Target, the flagellar protein FliS from Alphaproteobacteria: MTATASTVRATGLYRRLQNESRAAAADPVELVTMLYDELETAVGVLEAMVRQGQRISATEPAHRARAILIGLDVNLDHDKGGDVAAALSRVYRSMRRKLDDAVAANSADALAELLEGIQTISAAWRQLR

Starting binder, a nanobody (VHH): QVQLVESGGGLVQAGGSLRLSCAASESISDFDFFGWFRQAPGPEREFVATIITSGDTTYYRNSVKGRFTISRDNAKNTVYLQMNNMKPEDTAVYYCAAIDLESEDVGGFKTYWGQGTQVTVSS

Here is the predicted structure of the unmutated complex.
């Protein structure tokens, strides 16, 4: 029940972010790159908050980061994307688990590990154009 | 503990070739992604090439397409970067990276990096 409601809410947020980014971006690769930038920013803010002694559970950046990851996963086109879409779905699910665990533990080190992975994949997306 | 070790760097004349190797301490079939990145003097590592291990799908930065080839040999636990027709702009430290979605080292998602190997292309 809560997972279903969370998935529906995240899909709506993702579509709003996608629509806003589409107005600014010319193609789907640029849209994905912009969403990765938003995700990097949110996770970076969370890491900084923890290092400053703040609790990050139920904060807006935590909700935003999670929503982007869920939305990216839910909107993958498996029929057209094949093996790439399957691989990305595994990545997004793994990143979401890592985020949830890091937020629950209030762990700056776990957030830094997640951020490094996001940046690695984002760098690849930027260069595939 | 996963370790990645790059080798094969060195000095090469413009137009020449080098092959980089990245040896993994565990089976490379257990990772979901391998990639090569490079860092010249400057603020950022830049993506060079990646291979998605589930289907051997490869992607390259535009400036190296047609000159560089990423490949793997599961029997040797090694990923390669064959670099042909090299240019002075290819001069950088080259890093191997791998992504393990289920790392036992940290419990879940983990990115691993090698130590880097210097590649220098003289004009």
């Amino acid at each position: 029940m809560t997972a279903t409601a969370s998935t529906v809410r995240a899909t709506g947020l993702y579509r709003r972010l996608q629509n806003e980014s589409r107005a600014a971006a010319a193609d789907p690769v640029e849209l994905v790159t912009m969403l990765y930038d938003e995700l990097e920013t949110a996770v970076g803010v969370l890491e900084a908050m923890v290092r400053q002694g703040q609790r990050i559970s139920a904060t807006e950046p935590a909700h935003r980061a999670r929503a982007i990851l869920i939305g990216l996963d839910v909107n993958l086109d498996h029929d057209k994307g094949g093996d790439v879409a399957a691989a990305l779905s595994r990545v997004y699910r793994s990143m979401r688990r890592k985020l949830d665990d890091a937020v629950a533990a209030n762990s700056a080190d776990a957030l830094a590990e997640l951020l490094e992975g996001i940046q690695t994949i984002s760098a690849a997306w930027r260069q595939l154009r | 503990q996963v370790q990645l070790v790059e080798s094969g760097g060195g000095l090469v004349q413009a137009g020449g070739s080098l092959r980089l190797s990245c040896a993994a301490s565990e089976s490379i079939s257990d990772f979901d992604f391998f990639g090569w990145f490079r860092q010249a003097p400057g603020p950022e590592r830049e993506f060079v090439a990646t291979i998605i291990t589930s289907g051997d799908t490869t992607y390259y930065r535009n400036s190296v397409k047609g000159r560089f080839t990423i490949s793997r040999d599961n029997a040797k636990n090694t990923v390669y970067l064959q670099m042909n027709n090299m240019k002075p702009e290819d001069t950088a430290v080259y890093y191997c990276a791998a992504i393990d979605l289920e790392s036992e080292d940290v419990g879940g998602f983990k990115t691993y990096w090698g130590q880097g190997t210097q590649v220098t292309v003289s004009s």

The site is almost entirely helical, spanning FliS Asp83 to Lys98 and Glu113 to Arg129. Nonpolar target residues such as Val84, Ala87, Val91, Met95, Ile121 and Leu128 lie alongside the charged Asp83, Arg90, Arg97, Lys98, Glu113 and Glu116. The nanobody meets them with its three CDR loops and part of its framework. Numbering is sequential along each chain and follows no antibody scheme. Nothing here is measured: all structures and binding effects are a model's predictions.

## Variant 1: Phe109His

The Phe109His variant's engagement with the target is predicted to fade sharply. In the starting design, this CDR3 phenylalanine rests against target Met95, Lys98 and Gly117, and its backbone hydrogen-bonds to Lys98. With histidine, the binder cannot be placed reliably. The smaller, more polar ring probably makes a poor cover for this largely nonpolar patch.

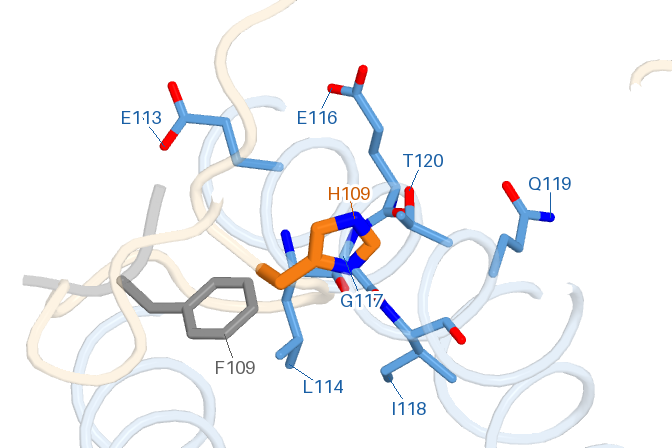
Phe109His overlaid on the earlier pose, with the old side chain in gray, the new one in orange and target residues including Glu113, Gly117 and Thr120 in blue. The close-ups each come from a single predicted structure, whose polar contacts are dashed; the text counts only contacts that most of the models share.

## Variant 2: Asp32Arg and Phe109Trp

If Asp32Arg and Phe109Trp are engineered into this binder, the target is expected to find it a far looser partner. Asp32 in CDR1 forms a salt bridge with target Arg90, so arginine would put like charges together. Tryptophan may also be too bulky for the space Phe109 occupies. No dependable complex emerges, and either substitution could be responsible.

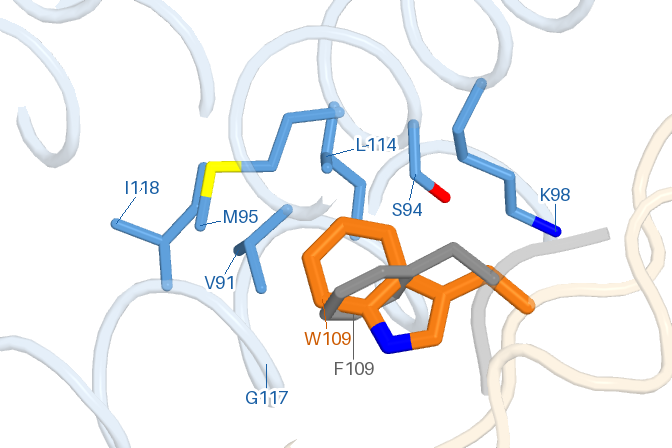
Phe109Trp with target residues including Ser94, Met95, Lys98 and Gly117.

## Variant 3: Phe109Tyr and Lys110Thr

Together, Phe109Tyr and Lys110Thr hurt predicted binding severely. Tyrosine adds a hydroxyl to the ring beside target Met95 and Gly117, where it may be costly to bury. Threonine removes a positive charge from CDR3, although Lys110 only grazes target Glu113 at this stage. The variant's position on FliS is uncertain, and the two effects cannot be separated.

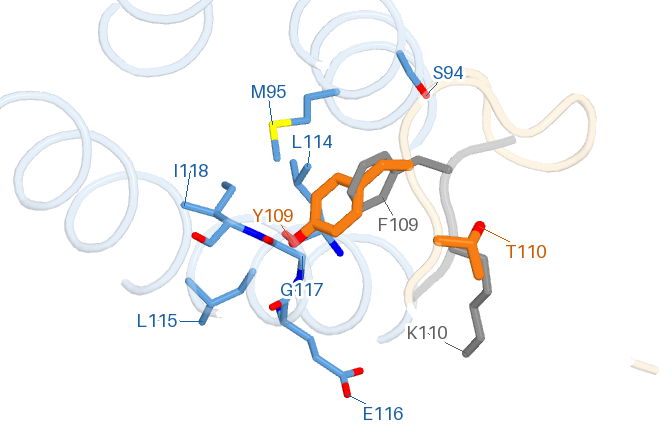
Phe109Tyr and Lys110Thr overlaid on the earlier pose, with target residues including Met95, Leu114 and Gly117.

## Variant 4: Val106Ile and Phe109Ile

With Val106Ile and Phe109Ile, the binder is expected to bind much less tightly. Val106 in CDR3 lies against target Glu113, and isoleucine adds bulk there, while at 109 it replaces a flat ring with a branched chain. The model finds no convincing arrangement. Every variant lacking Phe109 fares badly, which suggests a close fit for that ring, although only the histidine variant tests the position alone. The starting design remains the running best.

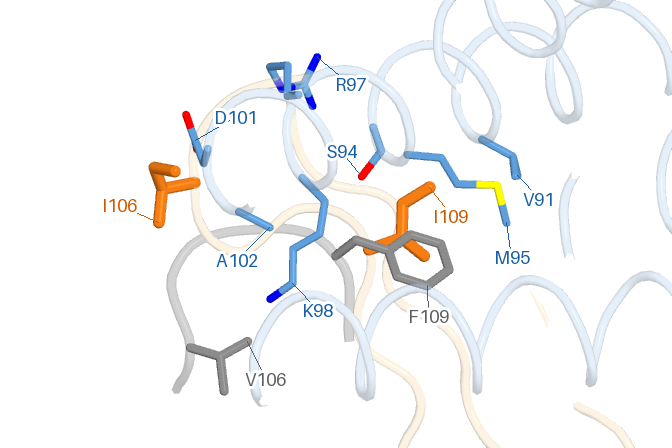
Phe109Ile and Val106Ile overlaid on the earlier pose, with target residues including Ser94, Met95 and Lys98.

## Variant 5: Ser54Glu

The predicted affinity conferred by Ser54Glu exceeds that of the running best. Serine at this CDR2 position hardly reaches target Arg90, whereas the longer, negatively charged glutamate forms a salt bridge with it. Better charge pairing is the likely source of the gain. Ser54Glu is carried forward.

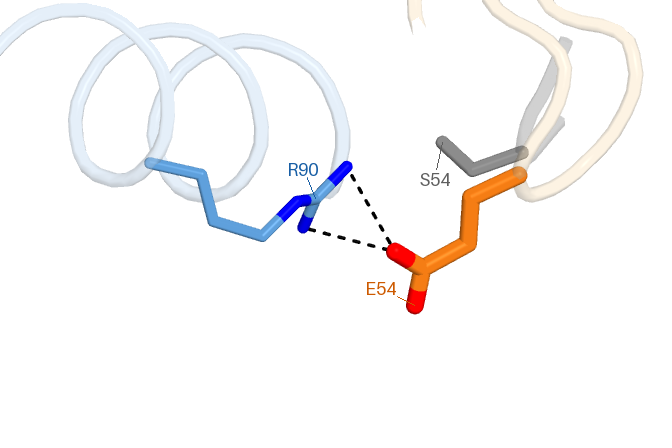
Ser54Glu with target Arg90.

## Variant 6: Gly55Ser

The Gly55Ser variant's engagement with the target intensifies in the prediction. Gly55 in CDR2 has no lasting contact with FliS. Serine brushes target Asp83, and nearby binder Thr57 gains a hydrogen bond to that aspartate. Since the serine itself touches so little, the benefit may be indirect, through a small shift in the loop. This variant becomes the running best.

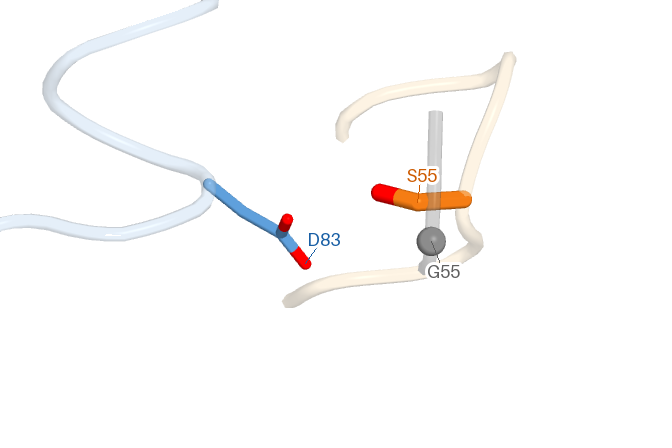
Gly55Ser with target Asp83.

## Variant 7: Ile52Glu and Glu104Tyr

If Ile52Glu and Glu104Tyr are introduced, FliS is predicted to find the binder a much looser partner. In the running best, Ile52 of CDR2 lightly touches target Asp83, Ala87 and Arg90, while Glu104 of CDR3 has no consistent partner. The variant has no trustworthy bound structure. A carboxylate beside target Ala87 and the acidic Asp83 is a plausible cause, though the tyrosine may contribute.

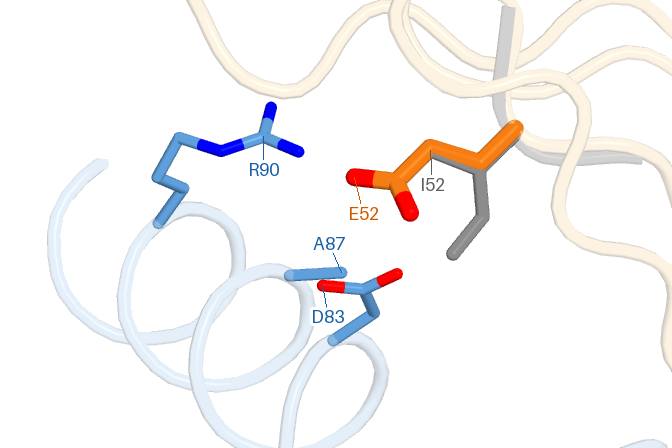
Ile52Glu overlaid on the earlier pose, with target Asp83, Ala87 and Arg90.

## Variant 8: Ile99Phe

The Ile99Phe change greatly hurts computed binding. Ile99 in CDR3 makes only glancing contact with target Thr120 and Ile121, yet with phenylalanine the model cannot settle on a complex. Light contact need not mean spare room: the rigid ring may crowd the target helix or disturb the binder's own loop.

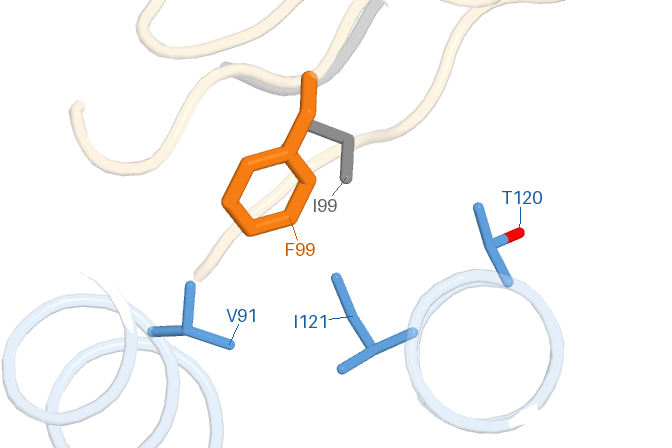
Ile99Phe overlaid on the earlier pose, with target Val91, Thr120 and Ile121.

## Variant 9: Lys110Arg

With Lys110Arg, the binder is expected to bind less tightly. In the running best, Lys110 forms a salt bridge with target Glu113. Arginine still leans on that glutamate but loses the bridge. The charge is unchanged, so the longer side chain and its broad tip probably align less well in this version of the binder.

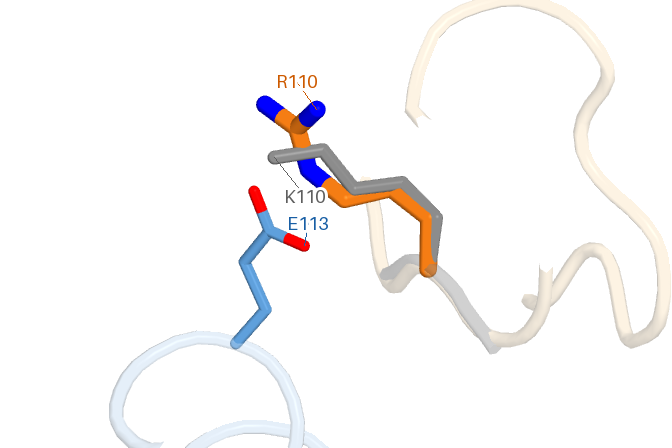
Lys110Arg with target Glu113.

## Variant 10: Ile52Leu and Glu104Pro

The modelled affinity conferred by Ile52Leu and Glu104Pro trails that of the running best. Leucine settles against target Ala87, replacing isoleucine's faint contacts with Asp83, Ala87 and Arg90, and binder Thr57 loses its hydrogen bond to target Asp83. Position 104 has no stable contact before or after. Leucine's different branching may displace CDR2, or proline may constrain CDR3 unfavorably.

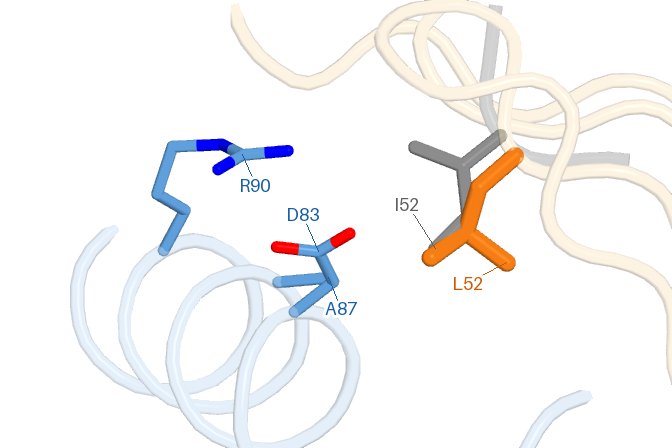
Ile52Leu with target Asp83, Ala87 and Arg90.

## Variant 11: Ser55Gly and Tyr59Met

With Ser55Gly and Tyr59Met, engagement with the target is predicted to intensify. Methionine at 59 in CDR2 covers target Val84 and Leu128 as tyrosine does, and its flexible, nonpolar chain may fit them better. Binder Phe47, in the framework, gains a backbone hydrogen bond to target Gln127.

Restoring Gly55 gives up the slight touch on target Asp83, but the bond from binder Thr57 survives, so it does not require serine here. Neither substitution is tested alone on this running best, and both are carried forward with Glu54.

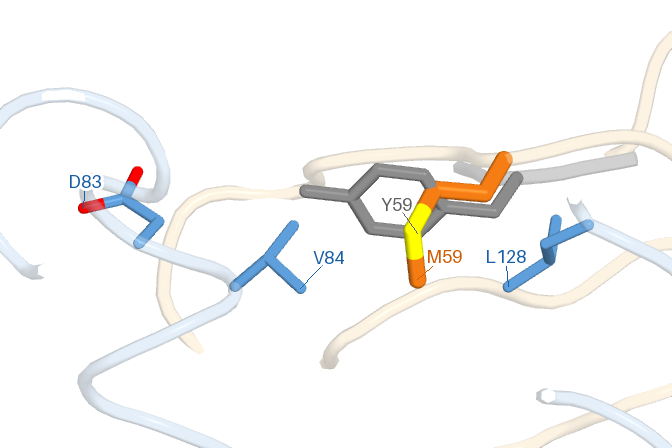
Tyr59Met with target Asp83, Val84 and Leu128.

## Variant 12: Phe33Thr

If Phe33Thr is engineered into this binder, the target is expected to find it a far looser partner. Phe33 in CDR1 sits on target Ala87 and Val91, and with threonine the binder has no reliable placement. The small polar side chain presumably leaves that nonpolar patch uncovered, with nothing in this variant to compensate.

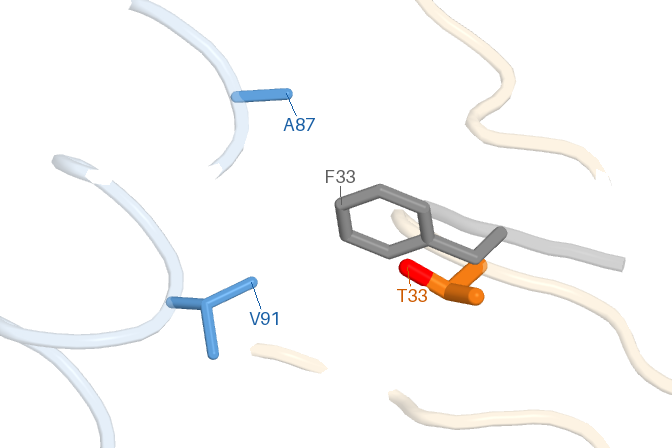
Phe33Thr with target Ala87 and Val91.

## Variant 13: Phe33Thr and Val106Ser

The combination of Phe33Thr and Val106Ser helps predicted binding. Thr33 keeps no regular contact with the target, so the packing on FliS Ala87 and Val91 is lost at this position. In CDR3, where valine simply rests on target Glu113, serine hydrogen-bonds to both Lys98 and Glu113. Binder Phe109 adds contact with target Ser94, and binder Lys110 regains a salt bridge to Glu113 that has lapsed in the running best.

This variant differs from the previous one only by Val106Ser, so the serine accounts for the recovery, probably because a small hydroxyl group suits these charged neighbors. Whether Thr33 is helpful or merely tolerated is unknown, since Ser106 is never paired with Phe33. Both substitutions are carried forward.

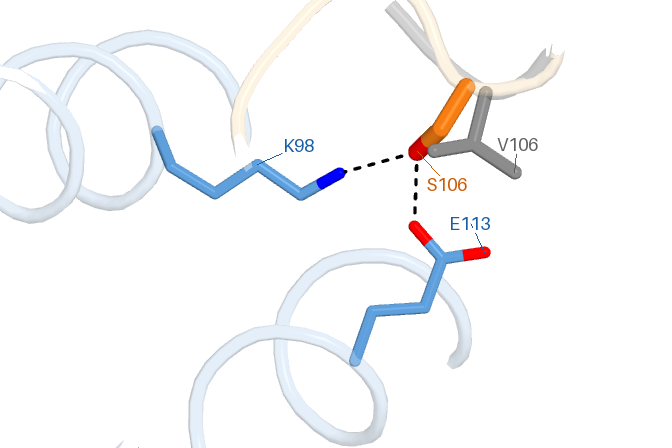
Val106Ser with target Lys98 and Glu113.

## Variant 14: Ile52Lys

With Ile52Lys, the binder is expected to bind far less tightly. Ile52 now nestles against target Val84 and Ala87, and the lysine variant yields no credible complex. Variants with either charge at 52 thus fare badly, consistent with the cost of burying a charge against a nonpolar surface.

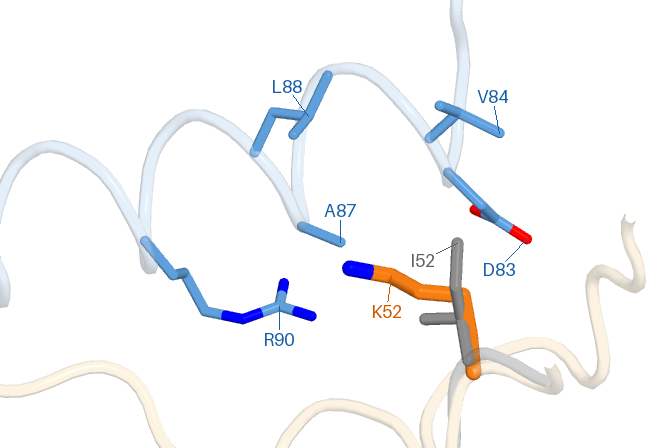
Ile52Lys overlaid on the earlier pose, with target residues including Asp83, Val84, Ala87 and Arg90.

## Variant 15: Leu101Val

The computed affinity conferred by Leu101Val trails that of the running best. Either residue at this CDR3 position contacts target Arg90, Val91 and Ser94 and makes a backbone hydrogen bond to Ser94. Binder Phe109 even gains a backbone bond to that serine. The contacts therefore do not explain the loss, though the shorter valine may fill the space less completely.

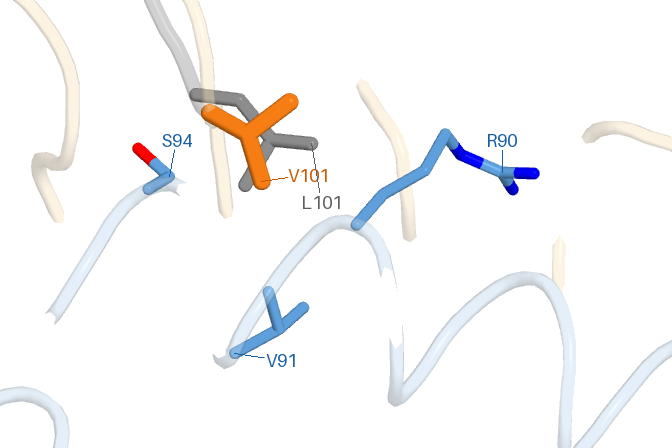
Leu101Val with target Arg90, Val91 and Ser94.

## Variant 16: Lys110Arg

Built on the current running best, the Lys110Arg variant's predicted engagement remains about steady. This time arginine keeps both the packing and the salt bridge with target Glu113, which may be why the earlier penalty is absent. Nearby, the hydrogen bond to target Glu116 passes from binder Trp113 to Thr111. With no clear gain, Lys110 stays.

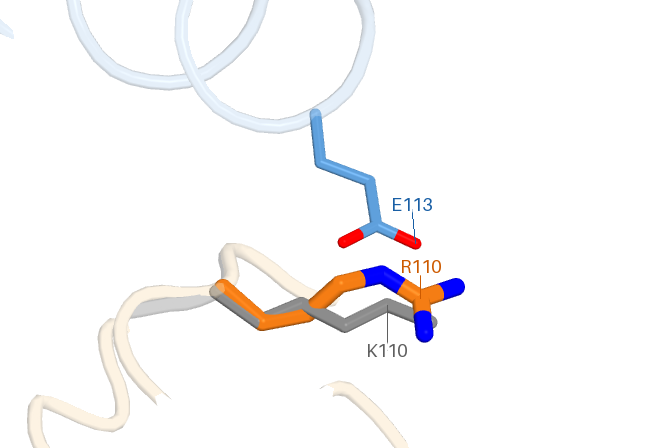
Lys110Arg with target Glu113.

## Variant 17: Asp32Leu and Glu102Ile

If Asp32Leu and Glu102Ile are introduced, the target is predicted to find the binder a much looser partner. Leucine cannot reproduce the salt bridge from Asp32 to target Arg90, and isoleucine removes a CDR3 acid that just reaches target Arg97. The binding mode becomes uncertain. Losing Asp32 looks the likelier cause given its firmer contact, but neither substitution is isolated.

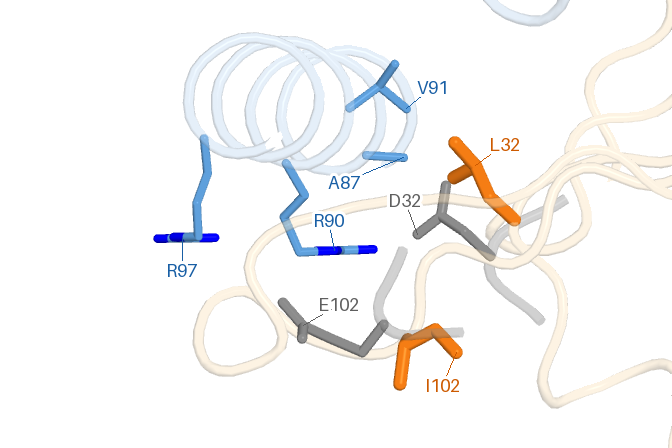
Asp32Leu and Glu102Ile with target Ala87, Arg90, Val91 and Arg97.

## The final design

The overall best is variant 13: QVQLVESGGGLVQAGGSLRLSCAASESISDFDTFGWFRQAPGPEREFVATIITEGDTTMYRNSVKGRFTISRDNAKNTVYLQMNNMKPEDTAVYYCAAIDLESEDSGGFKTYWGQGTQVTVSS

It differs from the start by Phe33Thr, Ser54Glu, Tyr59Met and Val106Ser. It is predicted to bind far better than the starting design, and its interface is modelled with confidence.

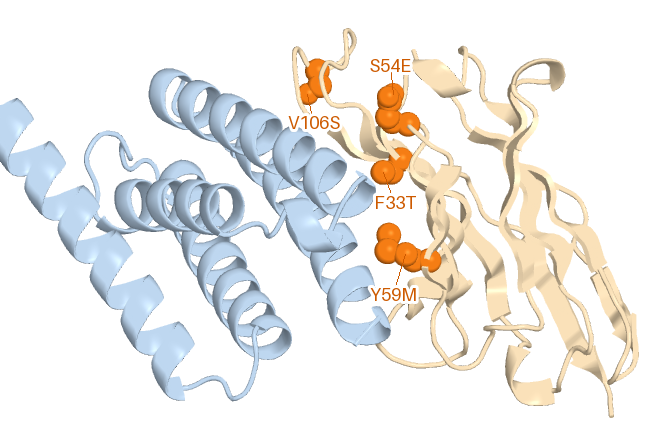
The final complex, with FliS in pale blue, the binder in pale orange and the side chains that differ from the start as orange spheres.

## What FliS wants from a binder

The predictions favor a nonpolar core of closely matched shapes. Binder Phe109 lies over target Met95 and Gly117, Leu101 over Val91, Ile99 against Ile121, Ile52 against Val84 and Ala87, and Met59 against Val84 and Leu128. The framework's Phe37, Phe47, Arg61 and Trp113, none of them varied, extend the interface along target Glu116 to Leu128.

Around this core, they favor polar partners for the target's charges: an acid at binder position 32 for Arg90, Thr57 for Asp83, a small hydrogen-bonding residue at 106 for Lys98 and Glu113, and a positive residue at 110 for Glu113, with lysine the safer choice. Glu54 also improves predicted binding when introduced, although its bridge to target Arg90 is not among the final contacts.

The predictions argue against replacing Phe109, putting a charge at 52, enlarging Ile99 to a ring, shortening Leu101, or stripping the acids that face target Arg90 and Arg97. They accept the loss of Phe33 only in the company of Ser106, so a substitution is best judged within the design that carries it.